Nanobody variants against Enquatrovirus Gp48

The target is Gp48 from Enquatrovirus: MNRITEEHIDSIIEGVYYFNMAKAVENEAVLIPEDHLKALSTTTVCALVLSNGFTITGKSACVDPNTFNEELGKKYAYEQAVDKVWELEGYLLKQNLHEKTQSQEMLKGFLQDDNCEGGGCKI

The starting binder is a nanobody, numbered sequentially along its chain: QLQLVESGGGLVQAGGSLRLSCTASGSFLRMGWFRQGPGKEREFVAYIWWASGSTYYADSVKGRFTISRDNAKNTLYLQMNSLKSEDTAVYYCAASGLYAPRFNVWGKGTRVTVSS

This is the structural model for those sequences.
Amino acid sequence: MNRITEEHIDSIIEGVYYFNMAKAVENEAVLIPEDHLKALSTTTVCALVLSNGFTITGKSACVDPNTFNEELGKKYAYEQAVDKVWELEGYLLKQNLHEKTQSQEMLKGFLQDDNCEGGGCKI
Amino acid sequence: QLQLVESGGGLVQAGGSLRLSCTASGSFLRMGWFRQGPGKEREFVAYIWWASGSTYYADSVKGRFTISRDNAKNTLYLQMNSLKSEDTAVYYCAASGLYAPRFNVWGKGTRVTVSS
Repeated sequence: MNRITEEHIDSIIEGVYYFNMAKAVENEAVLIPEDHLKALSTTTVCALVLSNGFTITGKSACVDPNTFNEELGKKYAYEQAVDKVWELEGYLLKQNLHEKTQSQEMLKGFLQDDNCEGGGCKI
Repeated sequence: QLQLVESGGGLVQAGGSLRLSCTASGSFLRMGWFRQGPGKEREFVAYIWWASGSTYYADSVKGRFTISRDNAKNTLYLQMNSLKSEDTAVYYCAASGLYAPRFNVWGKGTRVTVSS
């Protein structure tokens, strides 16, 4: 792969899950101060399972509990999670091209540059 | 069930402008536009993340097309300016549902014809 595309990122996400942080903490059967539950109640977490088994989370927190929207929280949490996937894939692509370039320079091979666009790199 | 309905296609002179609309019913992460010209494969045009409003464009339309949304109307727009004959295509509205990251919901399409 010579660049990262939206199609590629979408293809490696196998599972998408959501949960509310307060509900998750309540399931641990612990004593929780009321103000901590209130703070947690507006935090939505998205968990992604990638095709290689790696897991990534994203979260969103509504600053104002009076405007909290569960569906909107899911959307923001997903975006944060997928941004992390882009960052990881970007690092991996750069590292792979770096290693390829080092091998080609030792053999006096050619160097190919990438041009990143839309979160992907084009060669 | 997420459903998408496009409108706004038509005949327009080269250099002209046209605005497409797509109204969604249901929940989704993002919406976008794809197009398929005569004898060509379907290609990406632009998409927008619904919550943040972050936008992405194909190189062939950057600077000429603008994707936008109206959250209150659950409606996606594509403003197409400086139209070229190469822009002639059926334009499809598409969306990604909350649990399916790919564009998995498609409208029936609206035809855009750019005459010389």

All structures and binding effects described here come from computation rather than experiment.

What does proline in place of the binder's Tyr99 do?

Prediction: Computed binding goes down, so the starting design remains the parent sequence, on which new mutations are made. Tyr99 rests against the target's Tyr18, while the proline variant has no reliably modelled position on the target. Losing the aromatic ring probably costs that packing, and proline may also constrain the loop.

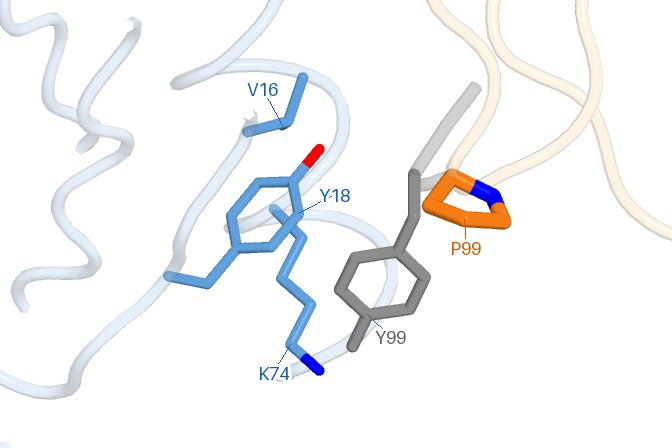
Proline (new side chain, orange) in place of Tyr99 (old side chain, gray), with target residues Val16, Tyr18 and Lys74 in blue. Only one of the repeated predictions is pictured each time, with dashes for its possible hydrogen bonds; the description keeps to bonds found in a majority of the models.

How does the binder fare with asparagine in place of Arg30?

Prediction: It is expected to be a weaker binder. Arg30 forms a salt bridge with the target's Asp10. The variant's own contacts are uncertain, but a short, neutral amide cannot supply that charge pairing.

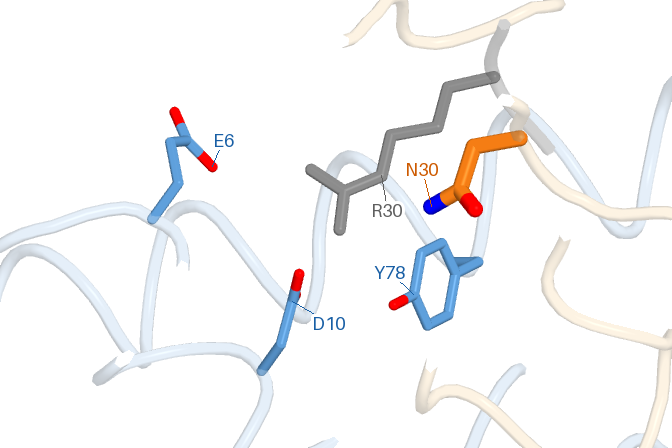
Asparagine in place of Arg30, with target residues Glu6, Asp10 and Tyr78.

What follows from valine in place of the binder's Leu98?

Prediction: Predicted affinity is lower. Leu98 lies against the target's Lys75 and makes a backbone hydrogen bond to target Tyr18. No dependable complex emerges with valine, which is also hydrophobic but may be too short to reach the lysine.

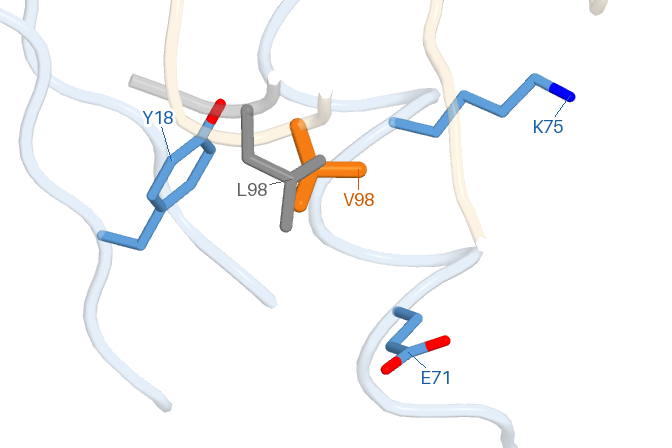
Valine in place of Leu98, with target residues Tyr18, Glu71 and Lys75.

What happens with phenylalanine in place of the binder's Trp49?

Prediction: Computed binding is about the same, and the parent sequence keeps tryptophan. Trp49 sits against Tyr78, Glu79 and Val82 on a target helix. A benzene ring might provide similar packing, although the variant's placement is too uncertain to confirm this.

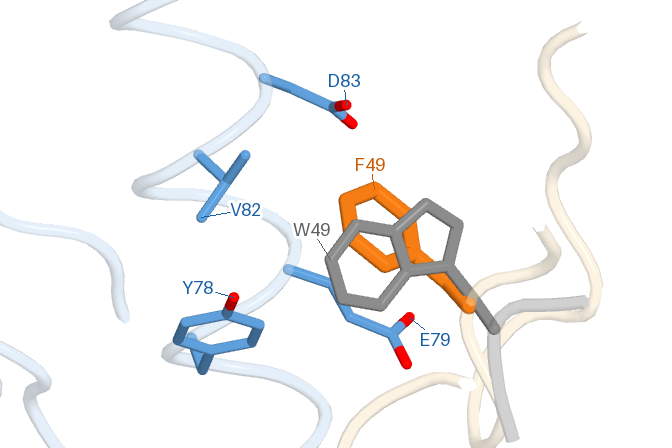
Phenylalanine in place of Trp49, with target residues Tyr78, Glu79, Val82 and Asp83.

What is the effect of arginine in place of the binder's Tyr56?

Prediction: Predicted binding is stronger, and this variant becomes the parent sequence. The tyrosine only grazes the target's Glu6, whereas arginine forms a salt bridge with it. The new positive charge also comes close to the target's Arg3, but the attraction apparently outweighs that repulsion.

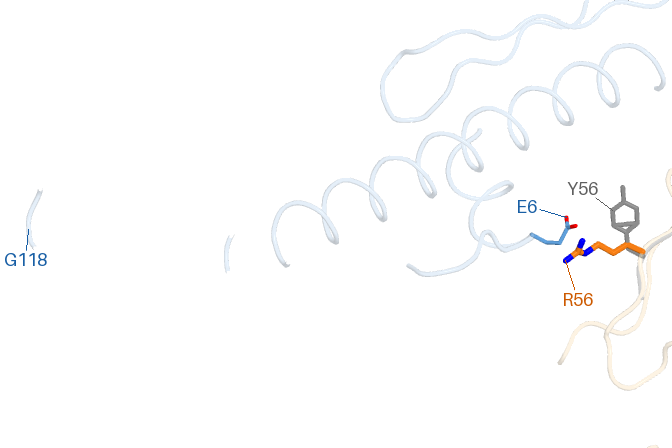
Arginine in place of Tyr56, with target residues Glu6 and Gly118.

What if the binder takes arginine in place of Ser52, glutamine in place of Ser96 and tyrosine in place of Arg102 together?

Prediction: Computed binding goes up, and all three mutations enter the parent sequence. Where Ser52 offers a hydrogen bond to the target's Glu79, Arg52 lies along target Tyr76 and Glu79 and forms salt bridges with Glu79 and Asp83. Gln96 hydrogen bonds to target Tyr78, where serine has no steady partner.

There are losses too. Tyr102 merely brushes target Asp10, whereas arginine packs against Asp10 and Ser11. The binder also gives up a salt bridge from Arg30 to target Glu6 and a backbone hydrogen bond from Ala51 to target Tyr76. The new charge pairs are a plausible source of the gain, but this variant cannot separate the mutations.

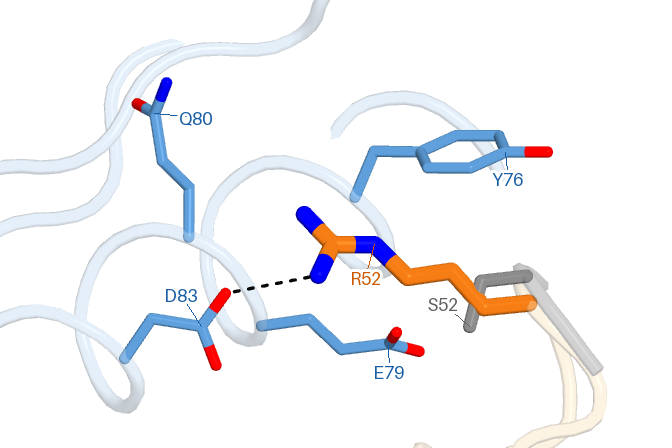
Arginine in place of Ser52, with target residues Tyr76, Glu79, Gln80 and Asp83.

How does aspartate in place of Leu29 affect the binder?

Prediction: Predicted affinity is far lower. Leu29 nestles against the target's Lys75 and Tyr78, and the variant finds no convincing fit. Although a nearby lysine might seem to invite an acid, its hydrocarbon stem and the tyrosine ring probably call for a nonpolar partner.

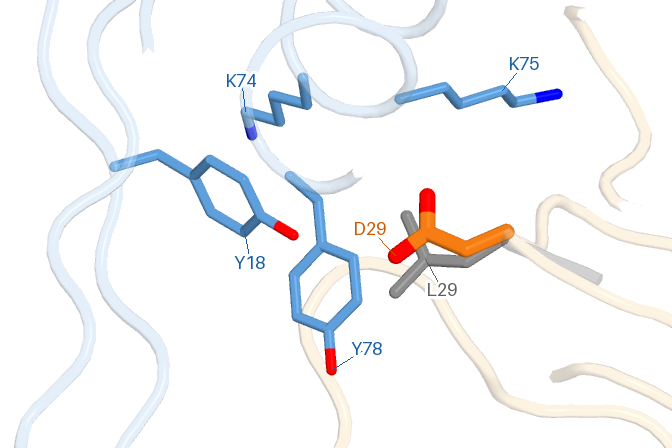
Aspartate in place of Leu29, laid onto the parent's pose, with target residues Lys75 and Tyr78.

What comes of histidine in place of the binder's Trp49?

Prediction: This variant is expected to be a much weaker binder. In the parent sequence, Trp49 contacts the target's Tyr78 and Glu79; where histidine would sit is unclear. Since phenylalanine is tolerated in the starting design, histidine's ring may be too small or too polar for this surface.

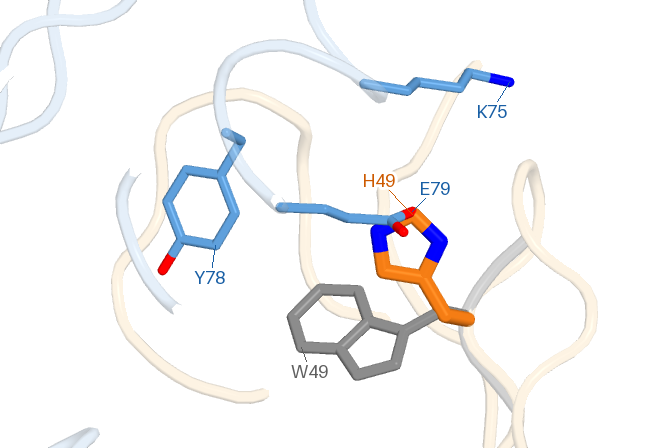
Histidine in place of Trp49, laid onto the parent's pose, with target residues Lys75, Tyr78 and Glu79.

What does arginine in place of the binder's Pro101 do?

Prediction: Computed binding goes down sharply. Pro101 fits against the target's hydrophobic Ile13 and Val16, and the variant cannot be placed reliably. A long, charged side chain probably suits this patch poorly, and the loop may miss proline's rigidity.

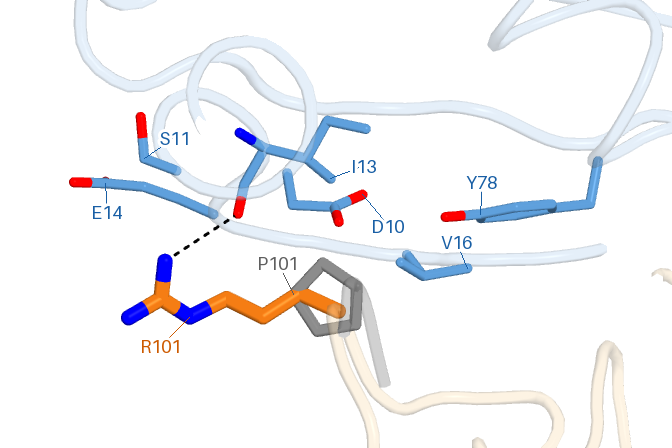
Arginine in place of Pro101, with target residues Asp10, Ile13, Glu14 and Val16.

How does the binder respond to isoleucine in place of Ser27?

Prediction: Predicted binding is weaker. Serine hydrogen bonds to the target's Glu71, while isoleucine only leans against it. The binder's Leu98 also shifts from target Lys75 to Lys74. Trading a hydroxyl for hydrocarbon beside a carboxylate is the likely cost.

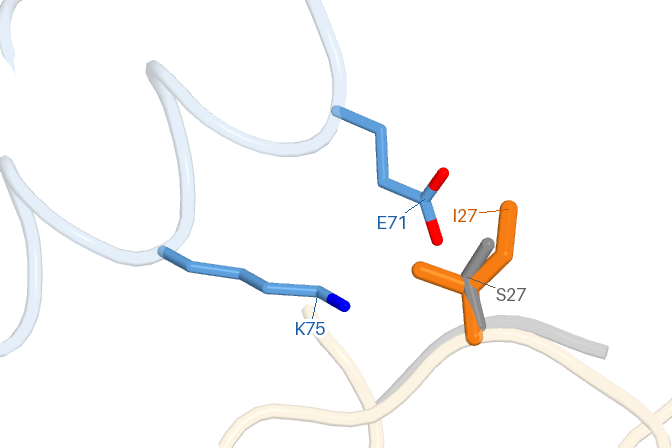
Isoleucine in place of Ser27, with target residues Glu71 and Lys75.

What about tyrosine in place of the binder's Arg52?

Prediction: Predicted affinity is much lower. Arg52 combines packing against the target's Tyr76 and Glu79 with salt bridges to Glu79 and Asp83. The variant's geometry is unresolved, but even a well-packed tyrosine would lack the charge for those acids.

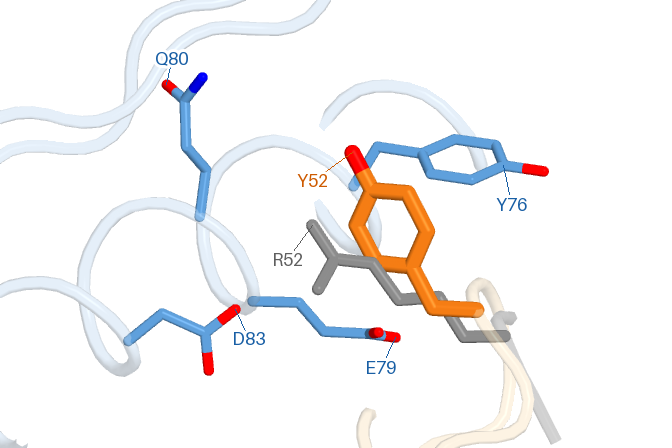
Tyrosine in place of Arg52, with target residues Tyr76, Glu79 and Asp83.

What happens when the binder carries asparagine in place of Tyr47, tyrosine in place of Ala51 and histidine in place of Arg56?

Prediction: Computed binding goes down, and none of these mutations is kept. Asn47 retains tyrosine's hydrogen bond to the target's Glu6 but loses its packing there. Tyr51 touches target Leu72 and Tyr76, where alanine touches Lys75 and Tyr76. His56 still rests on Glu6, with a hydrogen bond replacing the salt bridge.

Elsewhere, Glu6 gains a salt bridge from the binder's Arg30 and a hydrogen bond from its Trp49. With such mixed changes, the contacts single out no cause.

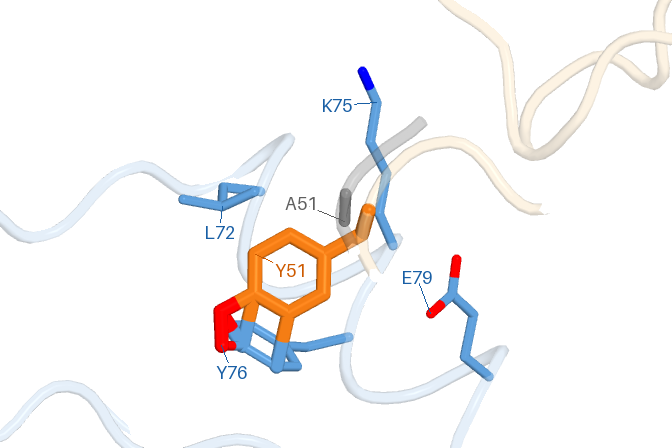
Tyrosine in place of Ala51, with target residues Leu72, Lys75 and Tyr76.

How does asparagine in place of the binder's Arg52 compare?

Prediction: Predicted binding is far weaker, and no trustworthy complex is obtained. Asparagine can donate hydrogen bonds, but it has neither arginine's reach nor its charge. Taken with the tyrosine variant, this suggests that the salt bridges to the target's Glu79 and Asp83 matter greatly.

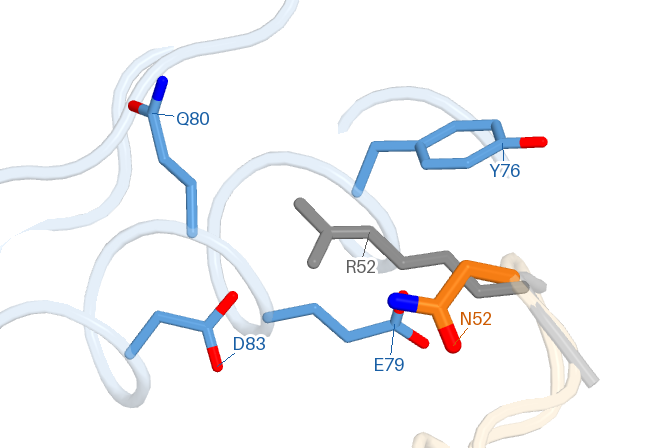
Asparagine in place of Arg52, with target residues Tyr76, Glu79 and Asp83.

What is the result of lysine in place of the binder's Arg30?

Prediction: The variant is expected to be a weaker binder. Both side chains form a salt bridge with the target's Asp10, so charge alone does not explain it. The binder's Trp49 loses its packing against target Tyr78 while Pro101 gains contact with target Glu14, so arginine's shape may help seat the wider interface.

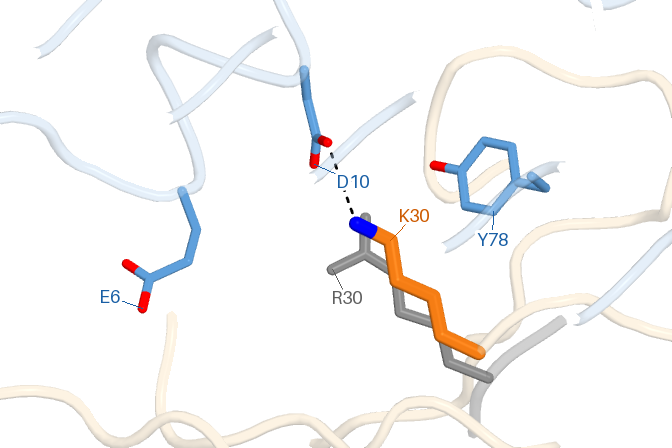
Lysine in place of Arg30, with target residues Glu6, Asp10 and Tyr78.

What if the binder has valine in place of Gln96, phenylalanine in place of Tyr99 and valine in place of Pro101?

Prediction: Computed binding goes down steeply. In the parent sequence, Gln96 hydrogen bonds to target Tyr78, Tyr99 packs against target Tyr18 and hydrogen bonds to Lys74, and Pro101 meets target Ile13 and Val16. The variant has no settled placement. Its new side chains cannot make either hydrogen bond, and the loop may loosen, but each mutation's share is unknown.

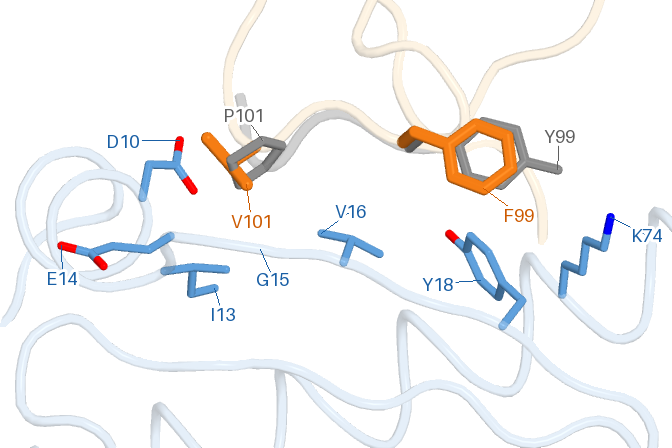
Valine in place of Pro101 and phenylalanine in place of Tyr99, with target residues Ile13, Val16, Tyr18 and Lys74.

How does the binder fare with tyrosine in place of Leu29?

Prediction: Predicted affinity is far lower. Leucine's contacts with the target's Lys75 and Tyr78 give way to an uncertain arrangement. As aspartate also fares badly, the site seems to prefer a medium-sized aliphatic group, and tyrosine may be too bulky.

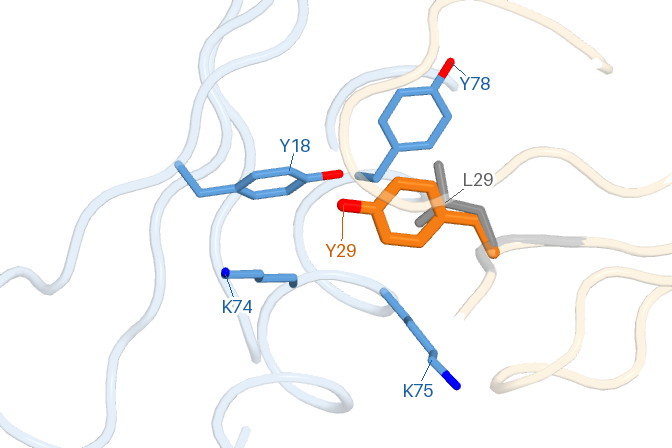
Tyrosine in place of Leu29, laid onto the parent's pose, with target residues Tyr18, Lys75 and Tyr78.

What follows from tyrosine in place of the binder's Pro101?

Prediction: Predicted binding is much weaker. Like the arginine variant, this one lacks a clear position on the target. Both results fit the idea that a compact, rigid residue belongs beside the target's Ile13 and Val16.

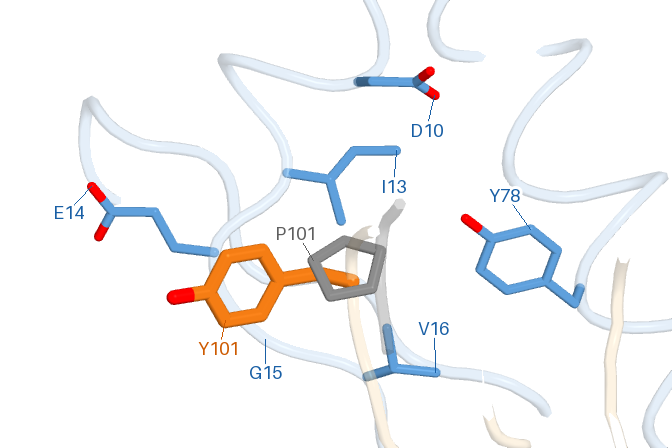
Tyrosine in place of Pro101, with target residues Ile13, Glu14 and Val16.

What does arginine in place of the binder's Tyr102 do?

Prediction: Predicted affinity is higher, and this return to the starting residue joins the parent sequence. Tyrosine hardly reaches the target's Asp10, whereas arginine packs against it and hydrogen bonds to the backbone of Asp10 and Ile13. Its long chain tipped with hydrogen bond donors probably suits those backbone carbonyls. The earlier combined gain therefore seems to come from Arg52, Gln96 or both, despite Tyr102.

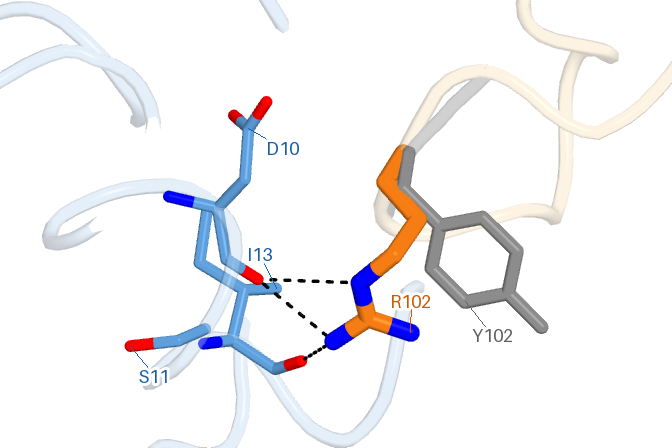
Arginine in place of Tyr102, with target residues Asp10, Ser11 and Ile13.

What happens with tyrosine in place of the binder's Trp49?

Prediction: This variant is expected to be a stronger binder, and the mutation is kept. Tyrosine lies against the target's Tyr78 and Glu79 as tryptophan does, while the binder's Phe44 and Arg56 gain packing against target Glu6. Tyrosine may offer more surface than histidine while letting neighbours settle closer than tryptophan does. The contacts leave open why phenylalanine brings no such gain in the starting design.

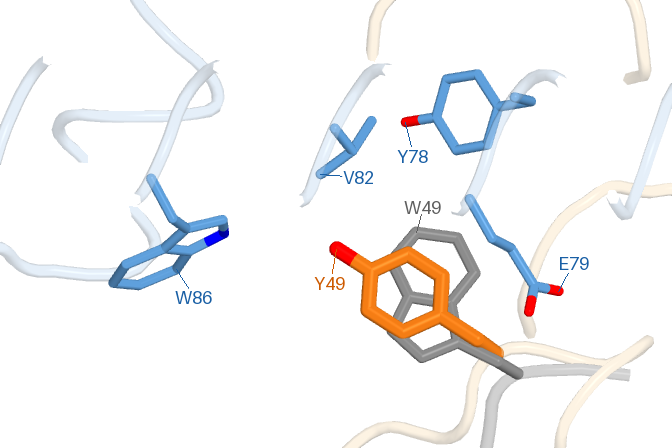
Tyrosine in place of Trp49, with target residues Tyr78, Glu79, Val82 and Trp86.

The best design overall carries tyrosine in place of Trp49, arginine in place of Ser52, arginine in place of Tyr56 and glutamine in place of Ser96. Its predicted binding is far stronger than that of the starting design, and its interface is modelled with confidence.

Its sequence is: QLQLVESGGGLVQAGGSLRLSCTASGSFLRMGWFRQGPGKEREFVAYIYWARGSTRYADSVKGRFTISRDNAKNTLYLQMNSLKSEDTAVYYCAAQGLYAPRFNVWGKGTRVTVSS

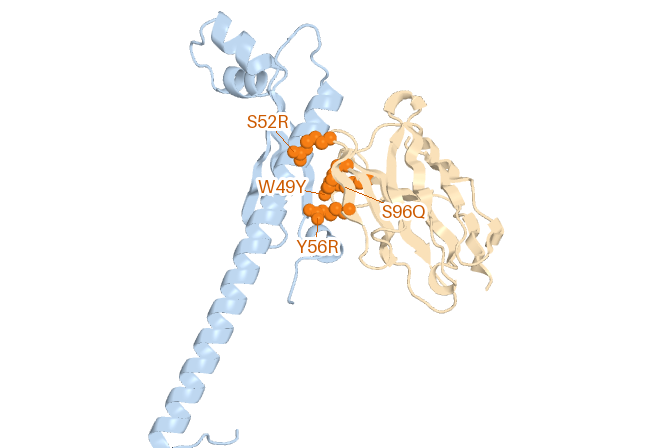
The whole final complex, with the target pale blue, the binder pale orange and the side chains that differ from the start as orange spheres.

Against Gp48, the predictions favor arginines facing the target's acidic residues. The binder's Arg52 pairs with target Glu79 and Asp83, Arg30 pairs with target Asp10, and Arg102 reaches the target backbone at Asp10 and Ile13. Arginine is also favored at binder position 56, although in the final complex it packs against target Glu6 and Trp86 without its earlier salt bridge.

They also favor packing groups of the appropriate size on the binder: leucine at 29 against target Lys75 and Tyr78, leucine at 98 against Lys75, tyrosine at 49 against Tyr78 and Glu79, tyrosine at 99 against Tyr18, and proline at 101 against Ile13. Around these, the binder's Ser27, Gln96 and Tyr99 hydrogen bond to target Glu71, Tyr78 and Lys74, respectively, though Gln96 is never tested alone.

The changes to avoid in the binder, by these predictions, are neutral replacements for the arginines, especially at 52, and even lysine at 30. Also disfavored are an acid or a bulky ring at 29, histidine at 49, large side chains at 101, valine at 98, proline at 99 and a hydrophobic replacement for Ser27.